User: The target is a DUF4364 domain-containing protein: MEHDGDNVVLCGANSYEQKFYFNQQFSSLPESIKQELKVMCVLYTEDVGGILTLEYTEDGTLEFKVTAEENDYLFDEIGSVLKIKQYRSEKRELLENMEMYYRVFCLGEELDNGAVDK

The starting nanobody, numbered sequentially like the target, is: EVQLVESGGGLVQPGGSLRLSCAASGFNTSFALLRWVRQAPGKGLEWVATILTLVGITDYVDSVKGRFTISRDNAKKSLYLQMNSLRAEDTAVYYCAKGSPITREIESRGQGTLVTVSS

Computed backbone of the complex, before any changes:
């Protein structure tokens, strides 16, 4: 599994071993949220294959990183990127909330900037 | 359909207290950015307080810090604003609002409840 040394792994799934990983740094999240993340990651890797990790960048963006084992020559990296876009749309609210949570709770961003429109 | 319904407004003397309630439905109320905003007569909207319902983290405009408390009850799908030490400048229509997790802008709000602070 390859990841940036500055990124914080949230969770991941390995389709070769059918295993799910959840970073214990986030263990205080409600079980329903952890379960939703688990279902999303497992179903995604069943559809795409390979190894999926969800990682927070330094600025709090949640990235999907998909890799394949060295001998998996059938893995379609371009197709996996298109599937990531599809799944991001399907789980948009969860993912946006996870980014906001991390940016406020872990990175110390202000919860609200006071802006109102209308 | 997102619905937000405020209640608890009324007439109160300066220094008094009032508790506003907001019944919320049509979205995951336990993982949301919820806000109280207000509009004084003849003025624009002003942000008052925000809560991230998942973990109960809150923030307030400076003019109400120490006097107002935002809270929620996730099981009852309800948001509250406890207002203490009320002043004439707190007179406004108060709205419960759902904010965008990305932009923090108001996505939805209720009809509002009027709070009048007067002698």
């Amino acid at each position: 599994m390859e990841h940036d040394g500055d990124n914080v792994v949230l969770c991941g799934a390995n389709s070769y071993e059918q295993k799910f990983y959840f970073n214990q740094q986030f263990s205080s999240l409600p079980e329903s949220i952890k379960q939703e993340l688990k279902v999303m990651c497992v179903l995604y890797t069943e559809d795409v294959g390979g190894i999926l990790t969800l990682e927070y960048t330094e600025d709090g963006t949640l990235e999907f990183k998909v890799t394949a084992e060295e001998n998996d020559y059938l893995f379609d990296e371009i197709g996996s990127v298109l599937k990531i876009k599809q799944y991001r749309s399907e789980k948009r609210e969860l993912l946006e909330n996870m980014e906001m949570y991390y940016r406020v709770f872990c990175l110390g961003e202000e919860l609200d900037n006071g802006a109102v429109d209308k | 359909e997102v619905q937000l319904v405020e209640s608890g407004g009324g007439l109160v003397q300066p220094g008094g207290s009032l508790r506003l309630s907001c019944a919320a439905s049509g979205f995951n109320t336990s993982f949301a950015l919820l806000r109280w905003v207000r509009q004084a007569p003849g003025k624009g909207l002003e942000w008052v307080a925000t809560i991230l319902t998942l973990v109960g983290i809150t923030d307030y405009v400076d003019s109400v810090k120490g006097r107002f408390t935002i809270s929620r009850d996730n099981a009852k799908k309800s948001l509250y604003l406890q207002m203490n030490s009320l002043r004439a400048e707190d007179t406004a229509v108060y709205y419960c609002a759902k904010g965008s997790p990305i932009t923090r802008e108001i996505e939805s709000r209720g009809q509002g409840t009027l709070v009048t602070v007067s002698s």

Advisor: All structures and binding effects here are computed predictions, not measurements.

User: Assume the binder's leucine 54 is mutated to valine. Is binding predicted to drop?

Advisor: No, it's predicted to rise, and this design becomes the reference. In CDR2, Leu54 rests against the target's Pro30 and Tyr101, while the shorter valine keeps only Pro30. The binder's Arg35 also loses a hydrogen bond to the backbone of target Ala115. These losses don't explain the gain.

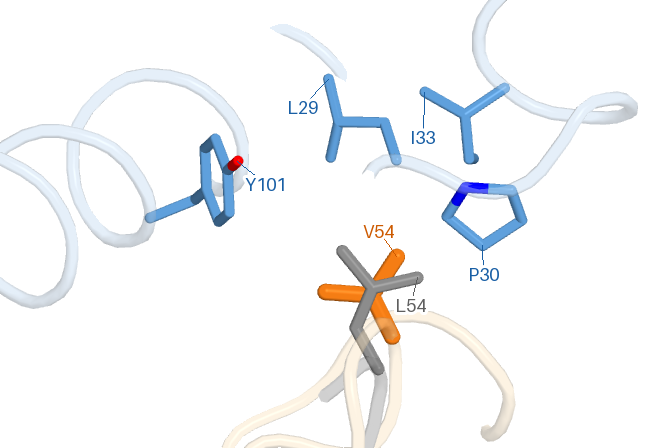
Leucine 54 to valine, with the old side chain gray, the new one orange, and target residues including Pro30 and Tyr101 blue. The close-ups each come from a single predicted structure, whose polar contacts are dashed; a bond that most other predictions lack is treated as absent in the text.

User: Could asparagine 28 to lysine weaken the interaction?

Advisor: Yes, it's predicted to weaken it greatly. Asn28 in CDR1 makes a backbone hydrogen bond to the target's Glu93, and with lysine no reliable complex emerges. Lysine has the same backbone, so that bond alone doesn't account for the result.

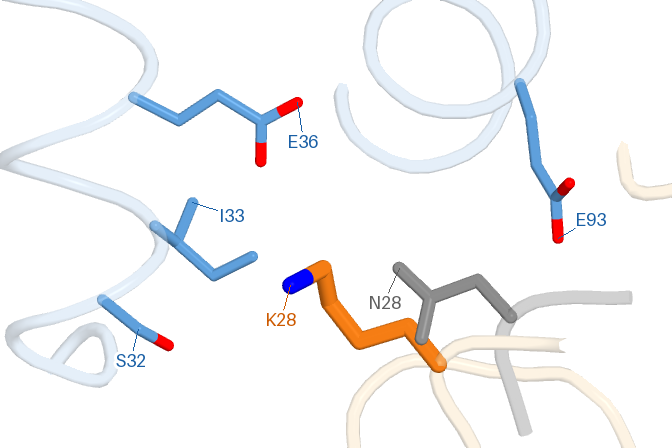
Asparagine 28 to lysine, near target Ser32, Glu36 and Glu93.

User: Sort isoleucine 102 to arginine plus isoleucine 106 to arginine into one of three bins: stronger binder, weaker binder, or no change.

Advisor: Weaker binder, as modeled. In CDR3, Arg102 still meets the target's Glu96, while position 106 loses its faint contact with target Asp117. The binder shifts, and its Trp47 packing and Thr50 hydrogen bond with target Asp112 disappear, although its Arg35 gains bonds to the target backbone. Neither mutation can be blamed alone.

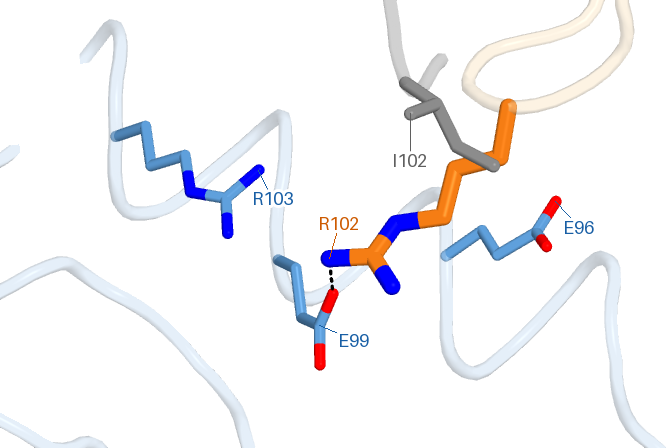
Isoleucine 102 to arginine, near target Glu96, Glu99 and Arg103.

User: Is binding better after leucine 52 to tyrosine, or not?

Advisor: It's predicted to be far worse. Leu52 in CDR2 lies against the target's Leu111, and the tyrosine design has no dependable placement. A large ring with a polar tip may fit poorly in this hydrophobic spot.

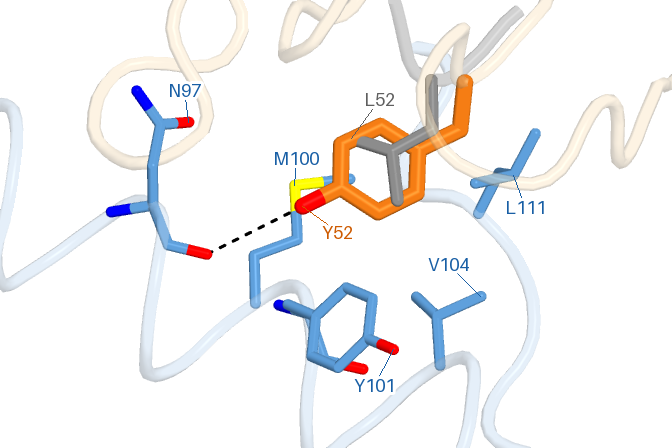
Leucine 52 to tyrosine, among target Met100, Tyr101 and Leu111.

User: Would valine 54 to leucine with isoleucine 102 to glycine hurt the binder's grip?

Advisor: Yes, predicted binding falls sharply. In the reference, Val54 touches target Pro30 and Ile102 touches target Glu96; the new contacts can't be assigned with confidence. The starting design has Leu54 and still forms a modeled interface, which points to Gly102 as the larger problem. Glycine removes the side chain and may loosen CDR3.

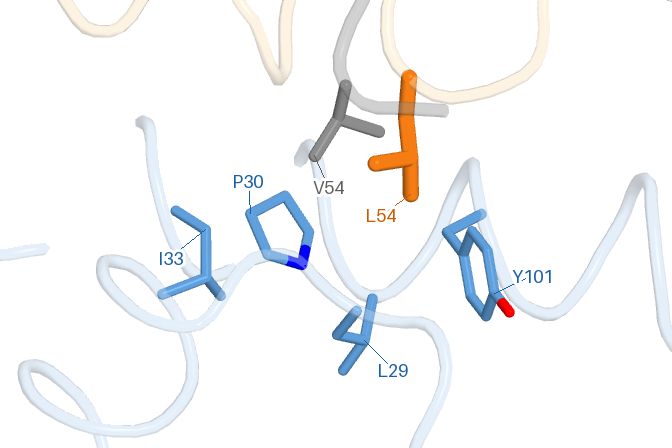
Valine 54 to leucine, near target Pro30, Ile33 and Tyr101.

User: Does phenylalanine 27 to tyrosine with arginine 104 to leucine strengthen the binder's hold?

Advisor: No, binding is expected to get much weaker, with no trustworthy bound structure. Phe27 only grazes target Glu93. Arg104 in CDR3 does more, lying against the target's Met100, forming a salt bridge with its Glu109 and hydrogen bonding to its Glu110 backbone. A leucine side chain can make neither polar contact, a plausible cost, though the two mutations aren't separated.

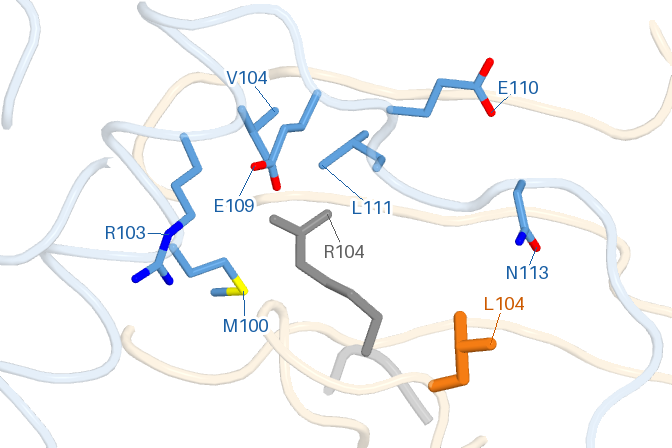
Arginine 104 to leucine, overlaid on the reference's pose, near target Met100, Glu109 and Glu110.

User: Assume proline 101 to tyrosine is introduced. Is binding predicted to drop?

Advisor: Yes, it's predicted to drop steeply. The binder's Pro101 nestles against Glu96, Asn97 and Met100 on a target helix, and with tyrosine the binder's position becomes uncertain. Proline's compact ring probably both fits this surface and holds CDR3 in shape.

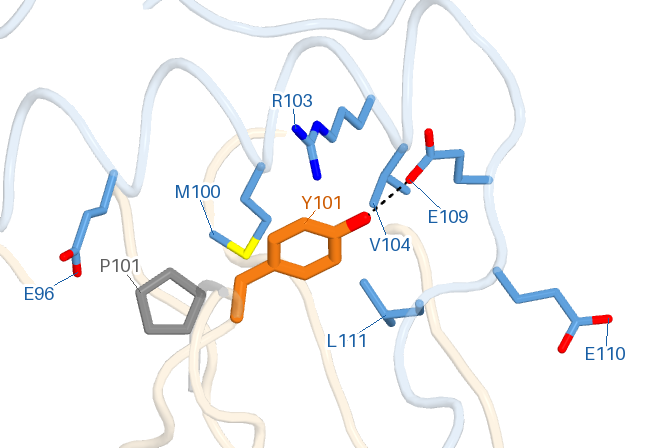
Proline 101 to tyrosine, near target Glu96, Met100 and Arg103.

User: Could phenylalanine 27 to leucine with isoleucine 102 to tyrosine weaken the interaction?

Advisor: Yes, the prediction is a much weaker interaction. In the reference, Phe27 brushes target Glu93 and Ile102 leans on target Glu96. The new design yields no convincing complex, so the contacts can't tell us which mutation does the damage.

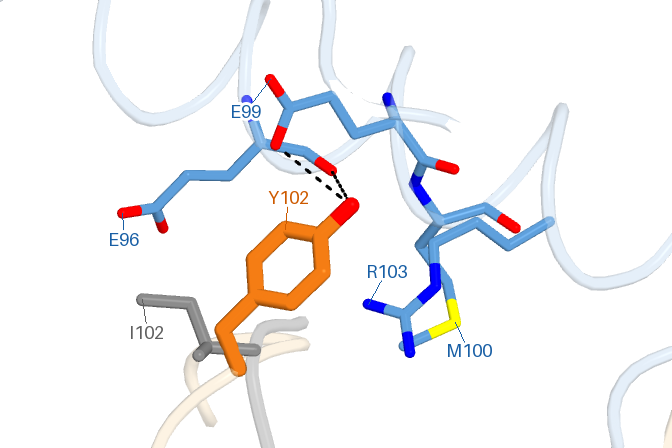
Isoleucine 102 to tyrosine, near target Glu96, Glu99 and Met100.

User: Which bin fits phenylalanine 31 to tyrosine: stronger binder, weaker binder, or no change?

Advisor: Stronger binder, by prediction, so Tyr31 joins Val54 in the reference. Phe31 in CDR1 sits among the target's Ile33, Leu94, Asn97, Met98 and Tyr101. Tyrosine keeps Ile33, Leu94 and Asn97, including the backbone hydrogen bond to Asn97, and trades the others for Glu93 and a hydrogen bond to target Glu36.

The added hydroxyl likely helps by reaching an acidic partner while the ring stays on hydrophobic surface. Elsewhere, the binder's Ala32 backbone bonds to target Asn97, and its Arg35 regains the bond to target Ala115.

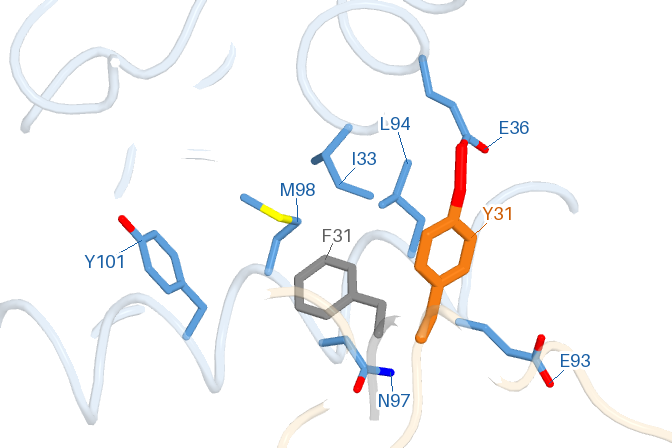
Phenylalanine 31 to tyrosine, among target Ile33, Glu36, Leu94 and Asn97.

User: Is binding better after tyrosine 31 to valine, or not?

Advisor: Not better; it's modeled as worse. Valine still touches the target's Ile33, Leu94 and Asn97 and keeps the backbone bond, but loses the Glu93 contact and the hydrogen bond to Glu36. That supports the idea that tyrosine's reach and hydroxyl matter.

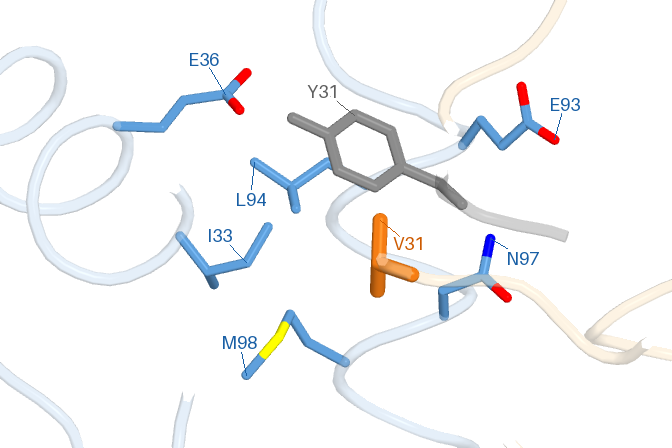
Tyrosine 31 to valine, among target Ile33, Glu36, Glu93 and Leu94.

User: Would leucine 52 to glutamine with arginine 104 to methionine hurt the binder's grip?

Advisor: Yes, it's expected to weaken binding severely, leaving no clear docking arrangement. Leu52 now contacts the target's Met100 and Tyr101, while Arg104 pairs with target Glu109 and bonds to the backbone of Glu110 and Leu111. Glutamine brings polarity to a hydrophobic patch and methionine removes a charge, so either or both could be responsible.

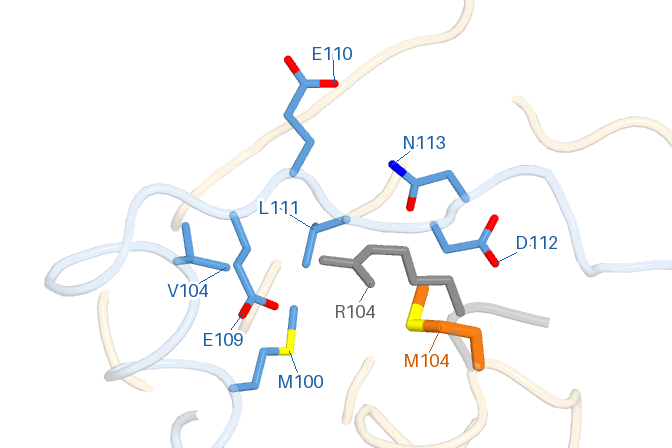
Arginine 104 to methionine, near target Glu109, Glu110 and Leu111.

User: Does valine 55 to tyrosine strengthen how the binder holds on?

Advisor: No, computed binding gets far weaker. Val55 in CDR2 sits against the target's Tyr101, and the mutant can't be placed reliably. There may be too little room for a second aromatic ring.

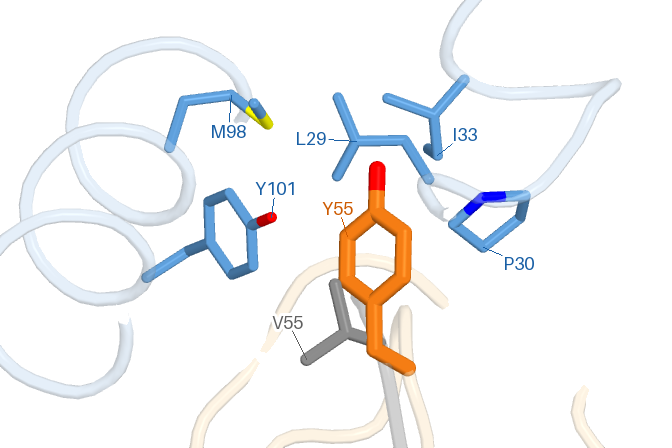
Valine 55 to tyrosine, overlaid on the reference's pose, near target Leu29, Pro30 and Tyr101.

User: Assume glycine 56 to aspartate and isoleucine 57 to leucine are introduced together. Is binding predicted to drop?

Advisor: No, it's predicted to rise, and both mutations enter the reference. Position 56 has no lasting target contact before or after, while position 57 keeps target Val104 and gives up Leu111. Nearby, the binder's Leu52 picks up target Asn97 and Leu111, and its Val55 reaches target Pro30. CDR2 may settle more snugly, but neither mutation can take the credit alone.

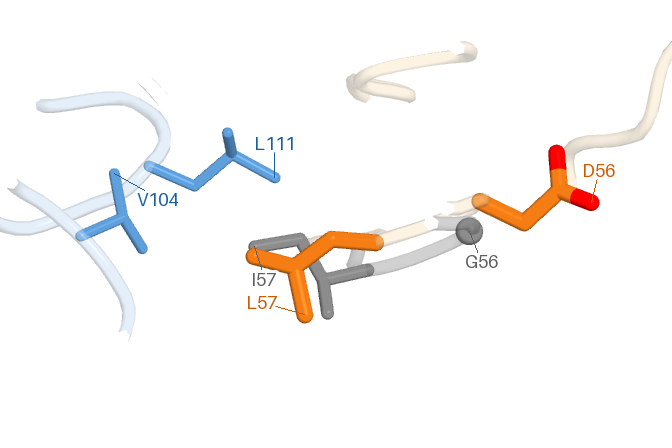
Glycine 56 to aspartate and isoleucine 57 to leucine, with target Val104 and Leu111.

User: Could leucine 33 to threonine with leucine 57 to valine weaken the interaction?

Advisor: Unlikely; the pair is predicted to strengthen it, and both carry forward into the reference. Leu33 in CDR1 touches the target's Met100, whereas threonine hydrogen bonds to target Asn97 through both backbone and side chain. The binder's Tyr31 packing and Ala32 bond with that asparagine are lost.

Leu57 rests on target Val104, but valine only skims it and Leu111, and the binder's Asp59 gains a bond to the backbone of target Asp112. Threonine's hydroxyl plausibly suits the Asn97 amide, though its effect isn't isolated.

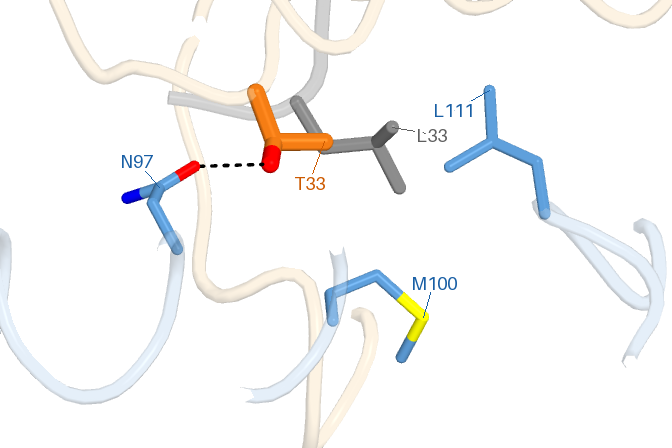
Leucine 33 to threonine, near target Asn97, Met100 and Leu111.

User: Sort leucine 52 to valine: stronger binder, weaker binder, or no change?

Advisor: A much weaker binder, in the prediction. Leu52 spans the target's Asn97, Met100, Tyr101 and Leu111, and valine keeps only Met100 and Leu111. The binder moves, gaining contacts with target Pro30 and Ser32 but losing Thr33's bonds to target Asn97 and Arg35's salt bridge with target Asp112. Since the larger tyrosine also fares badly, this site seems to need leucine's particular size and shape.

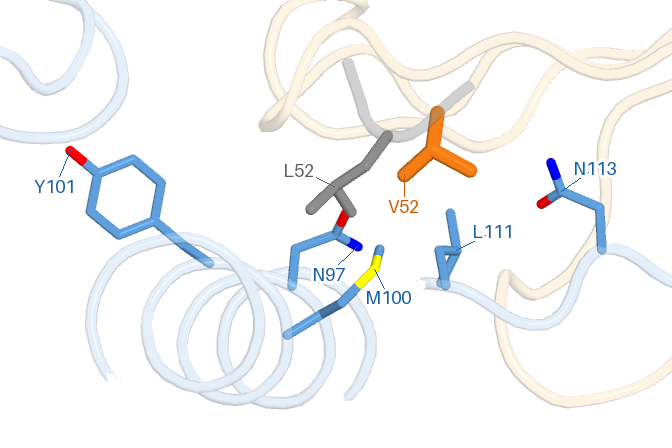
Leucine 52 to valine, among target Asn97, Met100, Tyr101 and Leu111.

User: Is binding better after serine 100 to alanine, or not?

Advisor: No, it's predicted to be worse. Ser100 in CDR3 hydrogen bonds to the target's Glu96, while alanine makes no consistent contact. The binder's Ile102 also leaves Glu96, and its Asp59 loses the bond to target Asp112. The serine hydroxyl probably helps hold the loop against the helix.

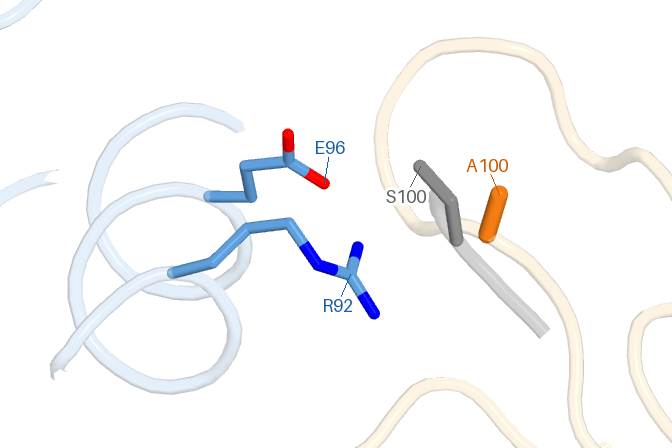
Serine 100 to alanine, near target Arg92 and Glu96.

User: Would tyrosine 31 to arginine with leucine 52 to methionine hurt the binder's grip?

Advisor: Yes, modeled binding is far weaker, with no well-defined complex. Tyr31 bonds to target Glu36 and lies along Glu93 and Leu94, while Leu52 fills the patch around target Met100 and Tyr101. Arginine could in principle pair with the glutamates, and methionine is hydrophobic, but these flexible chains may not reproduce the shapes they replace. Their separate effects are unknown.

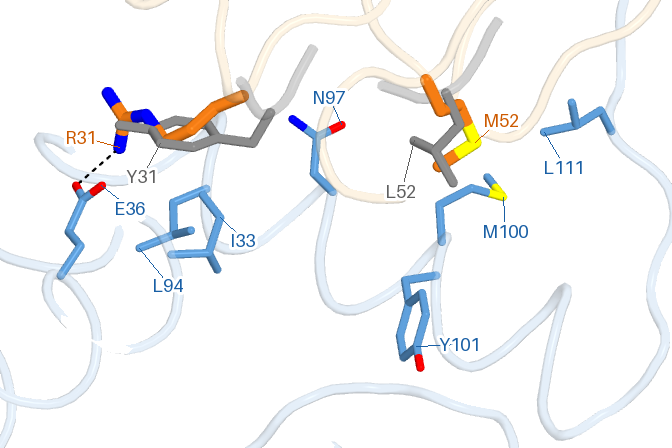
Tyrosine 31 to arginine and leucine 52 to methionine, with target Glu36, Leu94, Met100 and Tyr101.

User: Which design is best overall?

Advisor: The one carrying Tyr31, Thr33, Val54, Asp56 and Val57. It has a confidently modeled interface and is predicted to bind far better than the start.

Its sequence is: EVQLVESGGGLVQPGGSLRLSCAASGFNTSYATLRWVRQAPGKGLEWVATILTVVDVTDYVDSVKGRFTISRDNAKKSLYLQMNSLRAEDTAVYYCAKGSPITREIESRGQGTLVTVSS

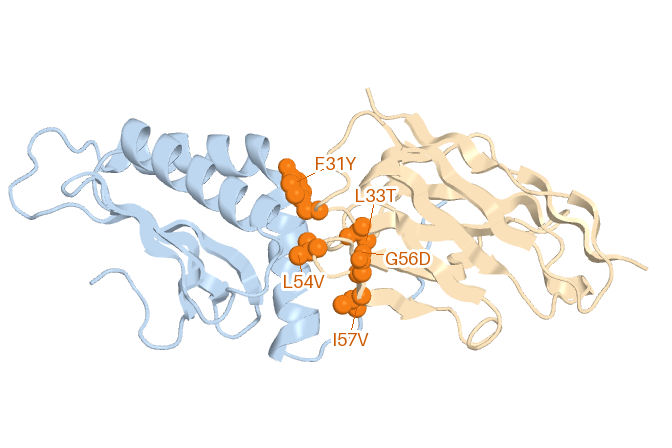
The whole final complex, with the target pale blue, the binder pale orange, and side chains that differ from the start as orange spheres.

User: What does this target want from a binder?

Advisor: In CDR1, the predictions favor tyrosine at 31, reaching target Glu36, and threonine at 33, bonding to target Asn97, though threonine is seen only alongside Val57. In CDR2, they favor leucine at 52 against the target's Met100, Tyr101 and Leu111, with compact valines at 54 and 55.

In CDR3, they favor Ser100, Pro101 and Ile102 around target Glu96, and probably arginine at 104 for the acidic loop spanning target Glu109 to Asp112. The binder's Arg35, Trp47, Thr50 and Asp59 also converge on Asp112, although no mutation tests them.

The predictions argue against tyrosine at 52, 55 or 101, valine at 31 or 52, lysine at 28, and removing the hydroxyl at 100. Every design replacing Ile102 or Arg104 also loses predicted binding, always with a second mutation present. Overall, they favor closely fitted hydrophobic side chains bordered by hydrogen bonds to the target's Glu36, Glu96, Asn97 and Asp112.